A nanobody against an IS3 family transposase

We start with a 126-residue nanobody lying against an IS3 family transposase from Corynebacterium, possibly just one domain of that protein.

Target: MDTANPKPEDLNARRLRDGVLVERISAVHQANYGVYGVRKMWHALHHEGIDIGREHTARLMRLAGVPGKK

Starting nanobody: QVQLVESGGGLVQAGGSLRLSCAASGRTSSIFLVGWFRQAPGKEREIVGAIRWKTGKPYYADSVRGRVTISRDYAQNTVYLQMNSLKPEDTAVYYCAAMEKLDASKRRFIDSFAYWGQGTQVTVSS

The two are predicted to dock like this:
């Protein structure tokens, strides 16, 4: 019955997770001379143990202020 | 196969400080993040902060920013939570937890933390 009514996620936890992801995206982008697009970023994050989707990656790249339209 | 043991909890007066420790053992090289969580009576377990195991980069929840410091002693496989300016509302059981992978198939960030310690009680008296 109530599997579809999860408690609201703790906003602090969501913000902290996004901070980790944004920091990693920025570091990978910088280490690769700013040439990574979304697809390469997505692969790089998976390689280091960050399992997120391509659209989520694109959104986080925009949040981090790095190019993500490719 | 990571084991975590918290220590350092106790009774402290408001305005005081306390340092908690989280000793990790087992396959510690597989850890991506170690997190500190707390659970006050009648409340949900909430994140306090986390630290990137391999780099030592800390991250803090907004609710405690400026009052806590998370650090790592890599040689001792230990993570610390330094808490300052303690308030009665900081009273809780404090847990350390570890994740090997940040998995977006998990609905909540807390669900990525696969290994948990047994907790240490912190009581802040007014």
């Amino acid at each position: 019955m109530d599997t579809a009514n999860p408690k609201p996620e703790d906003l602090n936890a969501r913000r902290l997770r996004d901070g980790v992801l944004v920091e990693r995206i920025s570091a990978v982008h910088q280490a690769n001379y700013g040439v990574y697009g979304v697809r390469k970023m997505w692969h790089a994050l998976h390689h280091e143990g960050i399992d997120i989707g391509r659209e989520h990656t694109a959104r986080l790249m925009r949040l981090a202020g790095v190019p993500g339209k490719k | 196969q990571v084991q975590l043991v918290e220590s350092g909890g106790g009774l402290v007066q408001a305005g005081g400080s306390l340092r908690l420790s989280c000793a990790a053992s087992g396959r510690t090289s597989s850890i991506f993040l170690v997190g500190w969580f707390r659970q006050a009576p009648g409340k949900e377990r909430e994140i306090v902060g986390a630290i990137r195991w391999k780099t030592g980069k800390p991250y803090y929840a907004d609710s405690v920013r400026g009052r806590v410091t998370i650090s790592r002693d890599y040689a001792q496989n230990t993570v610390y939570l330094q808490m300052n300016s303690l308030k009665p509302e900081d009273t809780a059981v404090y847990y350390c937890a570890a994740m090997e992978k940040l998995d977006a198939s998990k609905r909540r960030f807390i669900d990525s933390f696969a290994y948990w310690g047994q907790g240490t009680q912190v009581t802040v008296s007014s």

Numbering is sequential along each chain, with no antibody scheme. The nanobody's CDR3 runs alongside the target loop from Gly49 to Ile52, pairing backbone with backbone. Its Ile47, Tyr59 and Phe109 rest on the target helix around Leu16, while framework residues Glu44 and Asp62 form salt bridges with the target's Lys7 and Arg15.

Every structure and every change in binding here comes from a model's assessment of the interface, with nothing measured. Each mutant is built on the best design so far, the reference, and compared with it. Edits always name nanobody residues.

Mutant 1. We make p.Arg52Lys in CDR2, and predicted affinity decreases. The arginine forms a salt bridge with the target's Glu48, although it also sits near the like-charged Arg24. Lysine keeps the charge but has less reach, which may make that compromise less favorable. The model cannot place this mutant confidently.

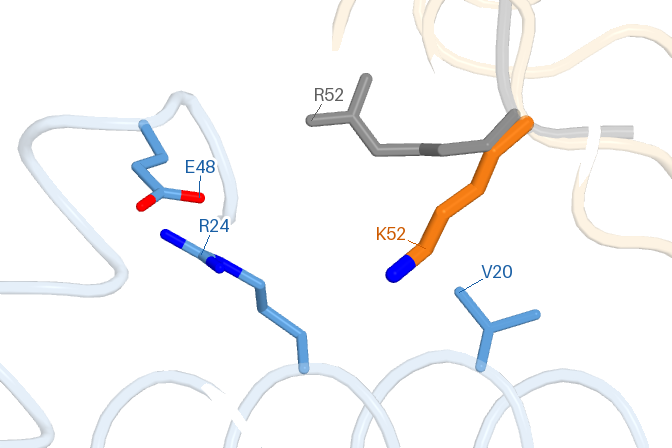
The p.Arg52Lys edit near target Val20, Arg24 and Glu48, with the old side chain gray, the new one orange and target residues blue. These views use one predicted model apiece and draw its polar contacts as dashes; the text follows the consensus of the predictions, so the two can differ.

Mutant 2. With p.Tyr59Asn, p.Leu102His and p.Asp103Arg, the design ranks worse. In the reference, Tyr59 covers target Leu16, Gly19 and Val20 and hydrogen-bonds to Glu23. Leu102 leans on target Arg17 and Leu21, while Asp103 only grazes Asp51. No reliable pose emerges. Making two packing residues more polar is a plausible cost, but we cannot separate the edits.

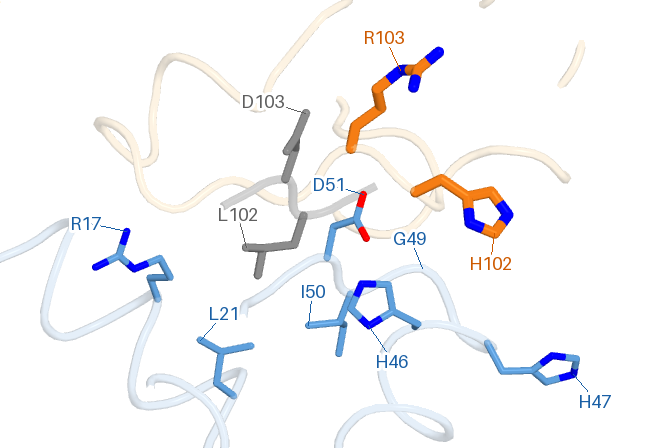
Edits p.Leu102His and p.Asp103Arg, overlaid on the reference pose near target Arg17, Leu21 and Asp51.

Mutant 3. Combining p.Arg52Ile, p.Leu102Ile and p.Ala104Leu lowers predicted affinity. The nanobody's Leu102 and Ala104 both hydrogen-bond to the backbone of the target loop. Branching or bulk there could disturb the pairing, and isoleucine at 52 cannot form a salt bridge. With the placement uncertain, these remain guesses.

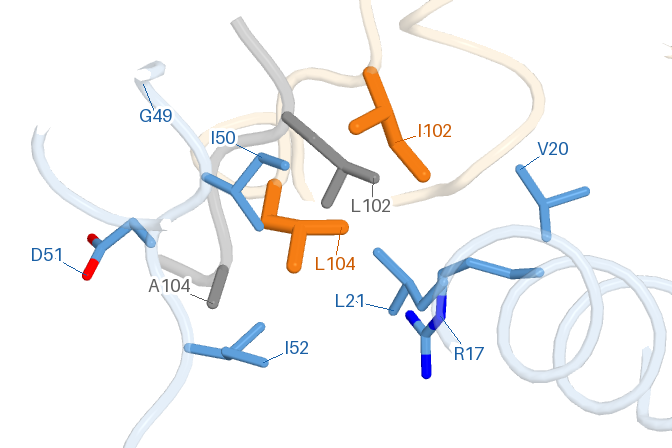
Edits p.Leu102Ile and p.Ala104Leu beside target Arg17, Leu21 and the Gly49 to Ile52 loop.

Mutant 4. Next come p.Phe32Tyr, p.Tyr59Asp and p.Leu102Phe, which rank worse together. Phe32, in CDR1, normally rests on target Ile50. The edits add a hydroxyl there, put an acid near target Glu23 and enlarge the side chain facing Leu21. Any could be responsible, and the model settles on no clear arrangement.

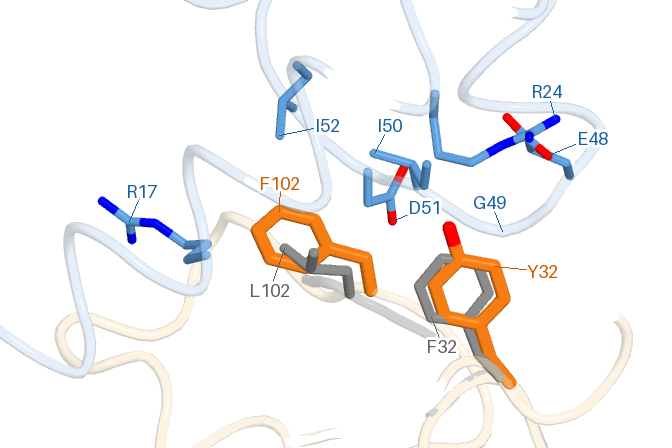
Edits p.Leu102Phe and p.Phe32Tyr, superimposed on the reference pose near target Arg17, Glu48 and Ile50.

Mutant 5. On its own, p.Ala104Lys decreases predicted affinity. Alanine tucks against target Ile52 while its backbone bonds to Asp51. The mutant's pose is doubtful, but we can infer that a long, positive side chain suits this spot poorly, despite the nearby acid.

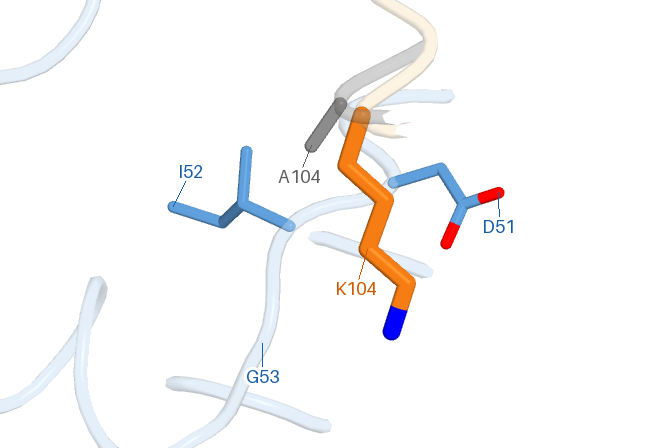
The p.Ala104Lys edit beside target Asp51, Ile52 and Gly53.

Mutant 6. The set p.Leu102Asn, p.Arg107Leu and p.Phe109Glu ranks far worse. In the reference, Phe109 lies on target Ala13, Leu16 and Arg17, and Arg107 bonds to the backbone of Lys7. No dependable complex is found. Replacing both Leu102 and Phe109 with polar residues probably strips away much of CDR3's hydrophobic grip.

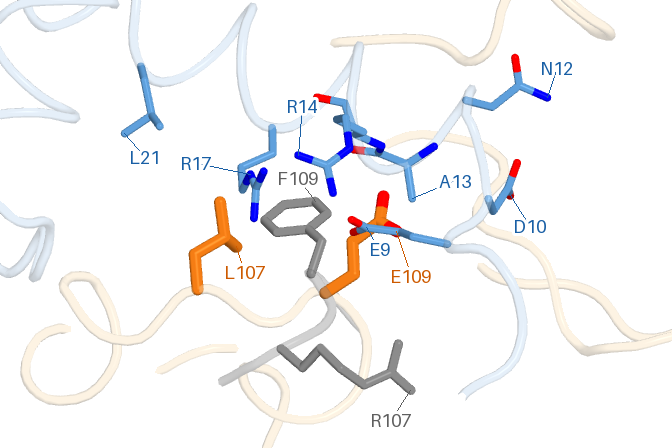
Edits p.Arg107Leu and p.Phe109Glu, laid onto the reference pose near target Glu9, Ala13 and Arg17.

Mutant 7. We make p.Ser112Asn in CDR3, and predicted affinity increases. Neither residue touches the target consistently, so direct contacts do not explain this. Elsewhere, Asp103 settles against target Asp51 and the backbone of Ala104 bonds to Arg17, while Leu102 loses its packing on Arg17. The effect may come through the loop's shape. This mutant becomes the reference.

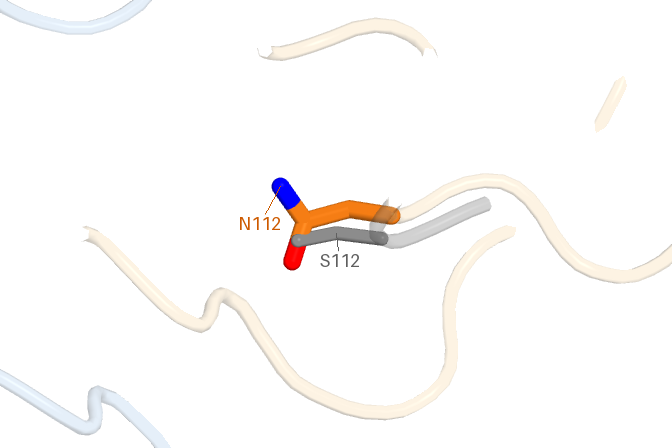
The p.Ser112Asn edit, with no target residue close enough to draw.

Mutant 8. After p.Phe32Leu, the design ranks worse. The phenyl ring packs against target Ile50, whereas leucine only brushes Glu48 and Ile50. The contacts that Asp103 and Ala104 have just gained also disappear, although others form. Being hydrophobic seems insufficient here, and the ring's size or shape probably matters.

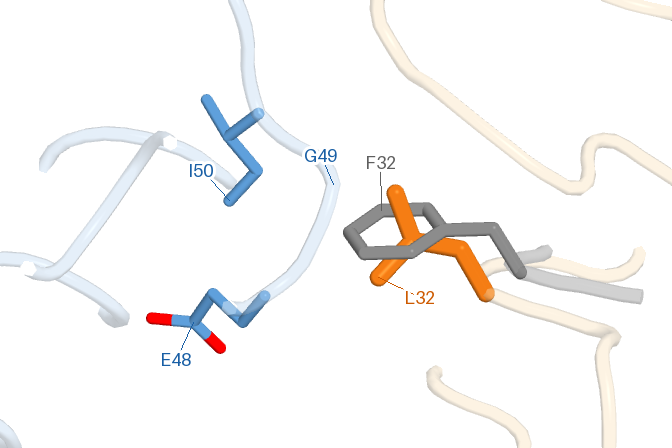
The p.Phe32Leu edit facing target Glu48, Gly49 and Ile50.

Mutant 9. Predicted affinity decreases sharply with p.Lys101Glu. The reference lysine lies against target Gly49 and forms a salt bridge with Asp51. Glutamate would turn that attraction into repulsion, which may be why the model can no longer position the nanobody with confidence.

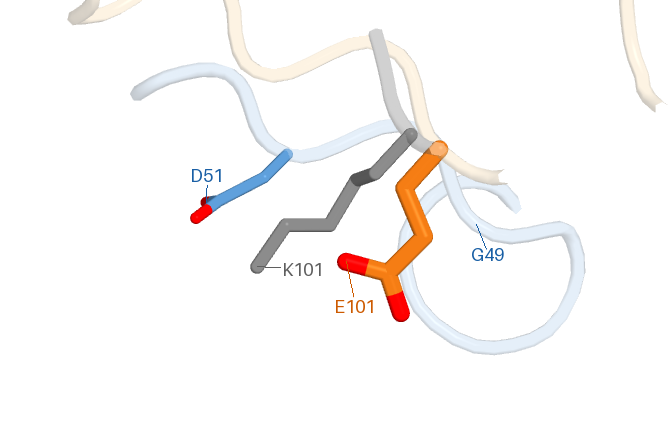
The p.Lys101Glu edit beside target Gly49 and Asp51.

Mutant 10. Together, p.Lys101His, p.Ala104Arg and p.Phe109Asp rank far worse. Histidine, being short and mostly neutral, is a poor partner for target Asp51. Arginine adds bulk beside Ile52, and aspartate replaces the ring on Leu16. The pose is unresolved, and the loss cannot be assigned to one edit.

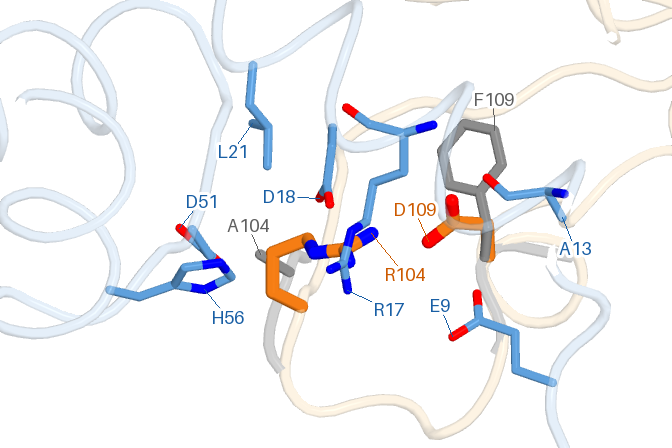
Edits p.Ala104Arg and p.Phe109Asp, mapped onto the reference pose near target Ala13, Arg17 and Asp51.

Mutant 11. For p.Arg52Lys, p.Arg107Gln and p.Phe109Leu, we see a large decrease in predicted affinity. In this reference both arginines touch the target only lightly, whereas Phe109 packs broadly on its helix. That makes the lost ring a suspect, but lysine at 52 has already cost something alone, and there is no trustworthy pose to inspect.

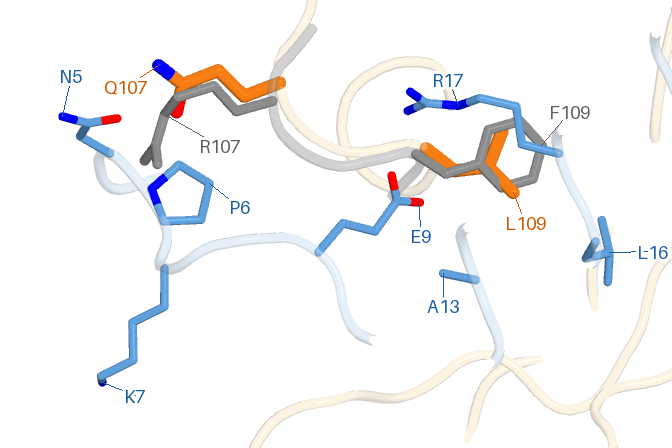
Edits p.Phe109Leu and p.Arg107Gln near target Lys7, Glu9, Ala13 and Leu16.

Mutant 12. With p.Arg52Leu, p.Lys101Arg and p.Arg107Asp, the design ranks far better. Arg101 keeps the salt bridge to target Asp51 and the packing on Gly49, and adds hydrogen bonds to the side chain and backbone of His46. Its guanidinium group can serve several partners at once. Leu52 packs against target Arg24 without bringing a positive charge, while position 107 stays marginal. The gain belongs to the set, and all three edits enter the reference.

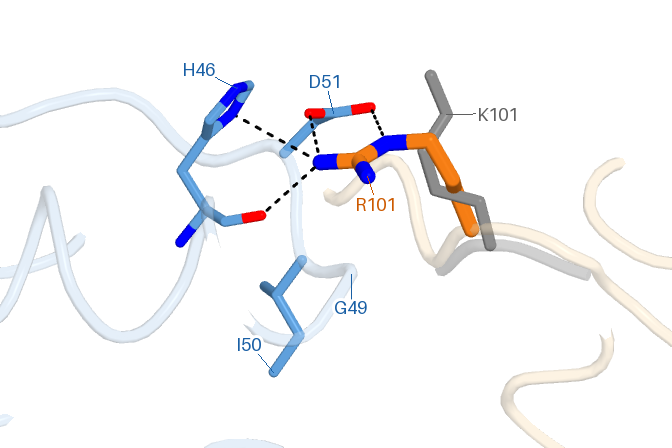
The p.Lys101Arg edit beside target His46, Gly49, Ile50 and Asp51.

Mutant 13. The single edit p.Arg101Ile decreases predicted affinity steeply. Isoleucine merely skims target Gly49 and Asp51, with no salt bridge and no bonds to His46. The backbone bond from Ala104 to target Arg17 goes too. This isolates position 101 and suggests that its long, charged side chain is an anchor.

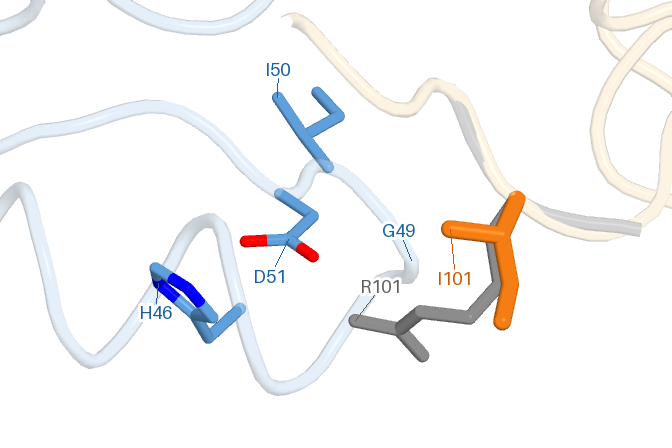
The p.Arg101Ile edit facing target His46, Gly49 and Asp51.

Mutant 14. Now p.Leu52Lys, which ranks worse than the reference. Both side chains pack on target Arg24, but lysine brings a positive charge toward another, which likely favors the neutral leucine. The nanobody's Arg101 also loses its bond to the His46 side chain, so part of the cost may be indirect.

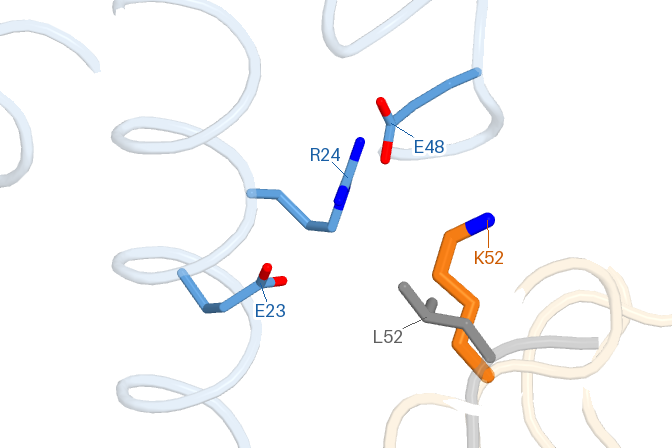
The p.Leu52Lys edit near target Glu23, Arg24 and Glu48.

Mutant 15. Under p.Arg101Lys, p.Leu102Val and p.Arg108Ile, predicted affinity decreases greatly. Lys101 still lies on target Gly49 but bonds to neither His46 nor Asp51. Val102 keeps the backbone pairing, yet packs on Ile50 instead of Arg17 and Leu21. Ile108 gives up the packing on Glu9, and Phe109 slips off Leu16. The cost is probably shared.

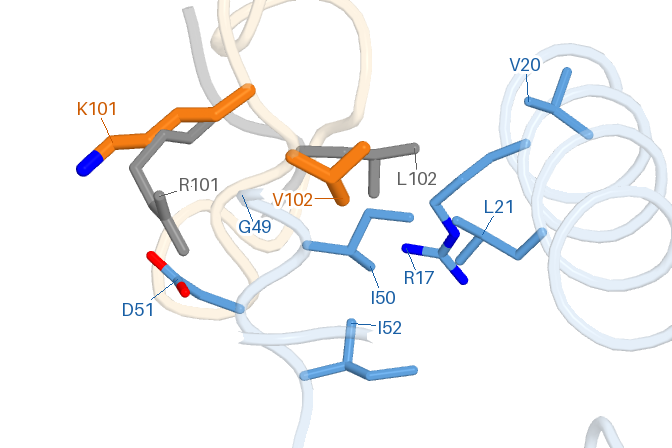
Edits p.Leu102Val and p.Arg101Lys near target Arg17, Leu21, Ile50 and Asp51.

Mutant 16. The combination p.Phe32Ser, p.Leu52Asn and p.Arg101Val ranks far worse. Ser32 has no lasting contact where the ring covered target Glu48 and Ile50. Asn52 hardly reaches Arg24, and Val101 only grazes Gly49, leaving His46 and Asp51 without their arginine partner. This fits the single edits at these positions, without revealing each one's share.

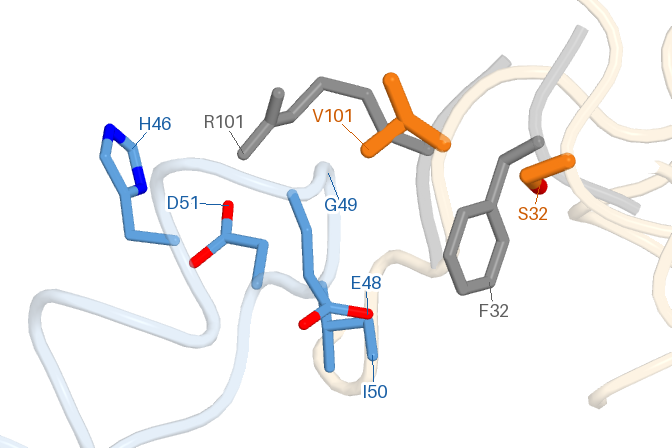
Edits p.Arg101Val and p.Phe32Ser near target His46, Glu48, Ile50 and Asp51.

Mutant 17. We make p.Ala104Arg, and predicted affinity decreases. Arginine keeps the backbone pairing with target Asp51 and extends the packing from Ile52 to Arg17, Leu21 and His56. However, it loses the backbone bond to Arg17 and puts a like charge beside it. The added contact apparently cannot repay those costs.

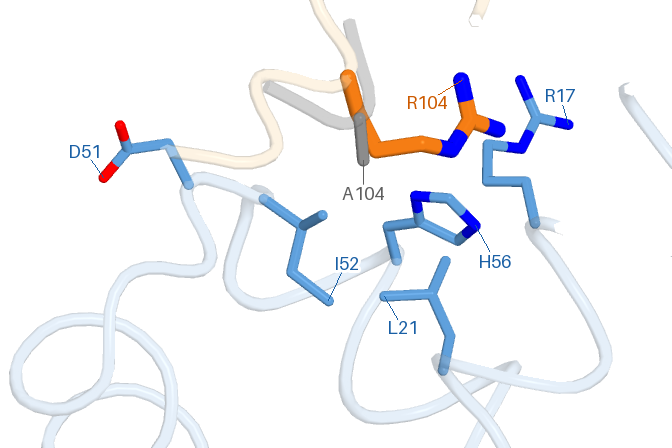
The p.Ala104Arg edit among target Arg17, Leu21, Ile52 and His56.

The best design is therefore mutant 12, carrying p.Arg52Leu, p.Lys101Arg, p.Arg107Asp and p.Ser112Asn. It ranks far better than the start, and its interface is predicted with confidence.

Final nanobody: QVQLVESGGGLVQAGGSLRLSCAASGRTSSIFLVGWFRQAPGKEREIVGAILWKTGKPYYADSVRGRVTISRDYAQNTVYLQMNSLKPEDTAVYYCAAMERLDASKDRFIDNFAYWGQGTQVTVSS

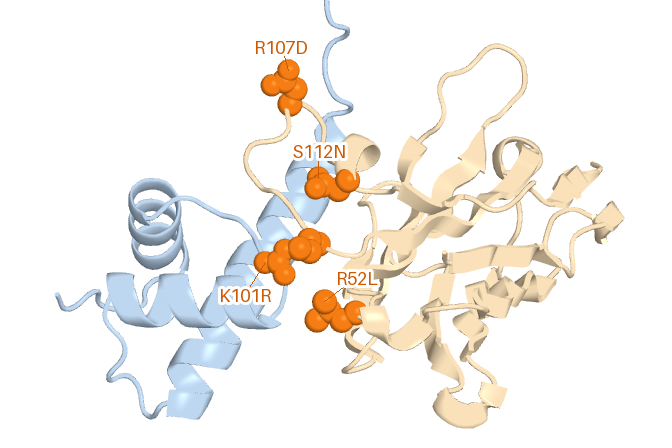
The whole final complex, with the target pale blue, the nanobody pale orange and side chains that differ from the start as orange spheres.

So what does this target want? The predictions favor a CDR3 that pairs its backbone with target Gly49 and Asp51, anchored by an arginine at 101 that reaches both His46 and Asp51. They favor a small alanine at 104, phenylalanine at 32 against target Ile50, and neutral leucine at 52 against target Arg24. Asparagine at 112 helps for unclear reasons, while aspartate at 107 has no demonstrated benefit of its own.

The nanobody's Tyr59, Leu102 and Phe109 supply aromatic and aliphatic packing on the target helix from Ala13 to Glu23. They look worth keeping, although they are only ever changed alongside other residues. The predictions argue against an acidic or short hydrophobic residue at 101, lysine at 52, a smaller side chain at 32, and long positive side chains at 104.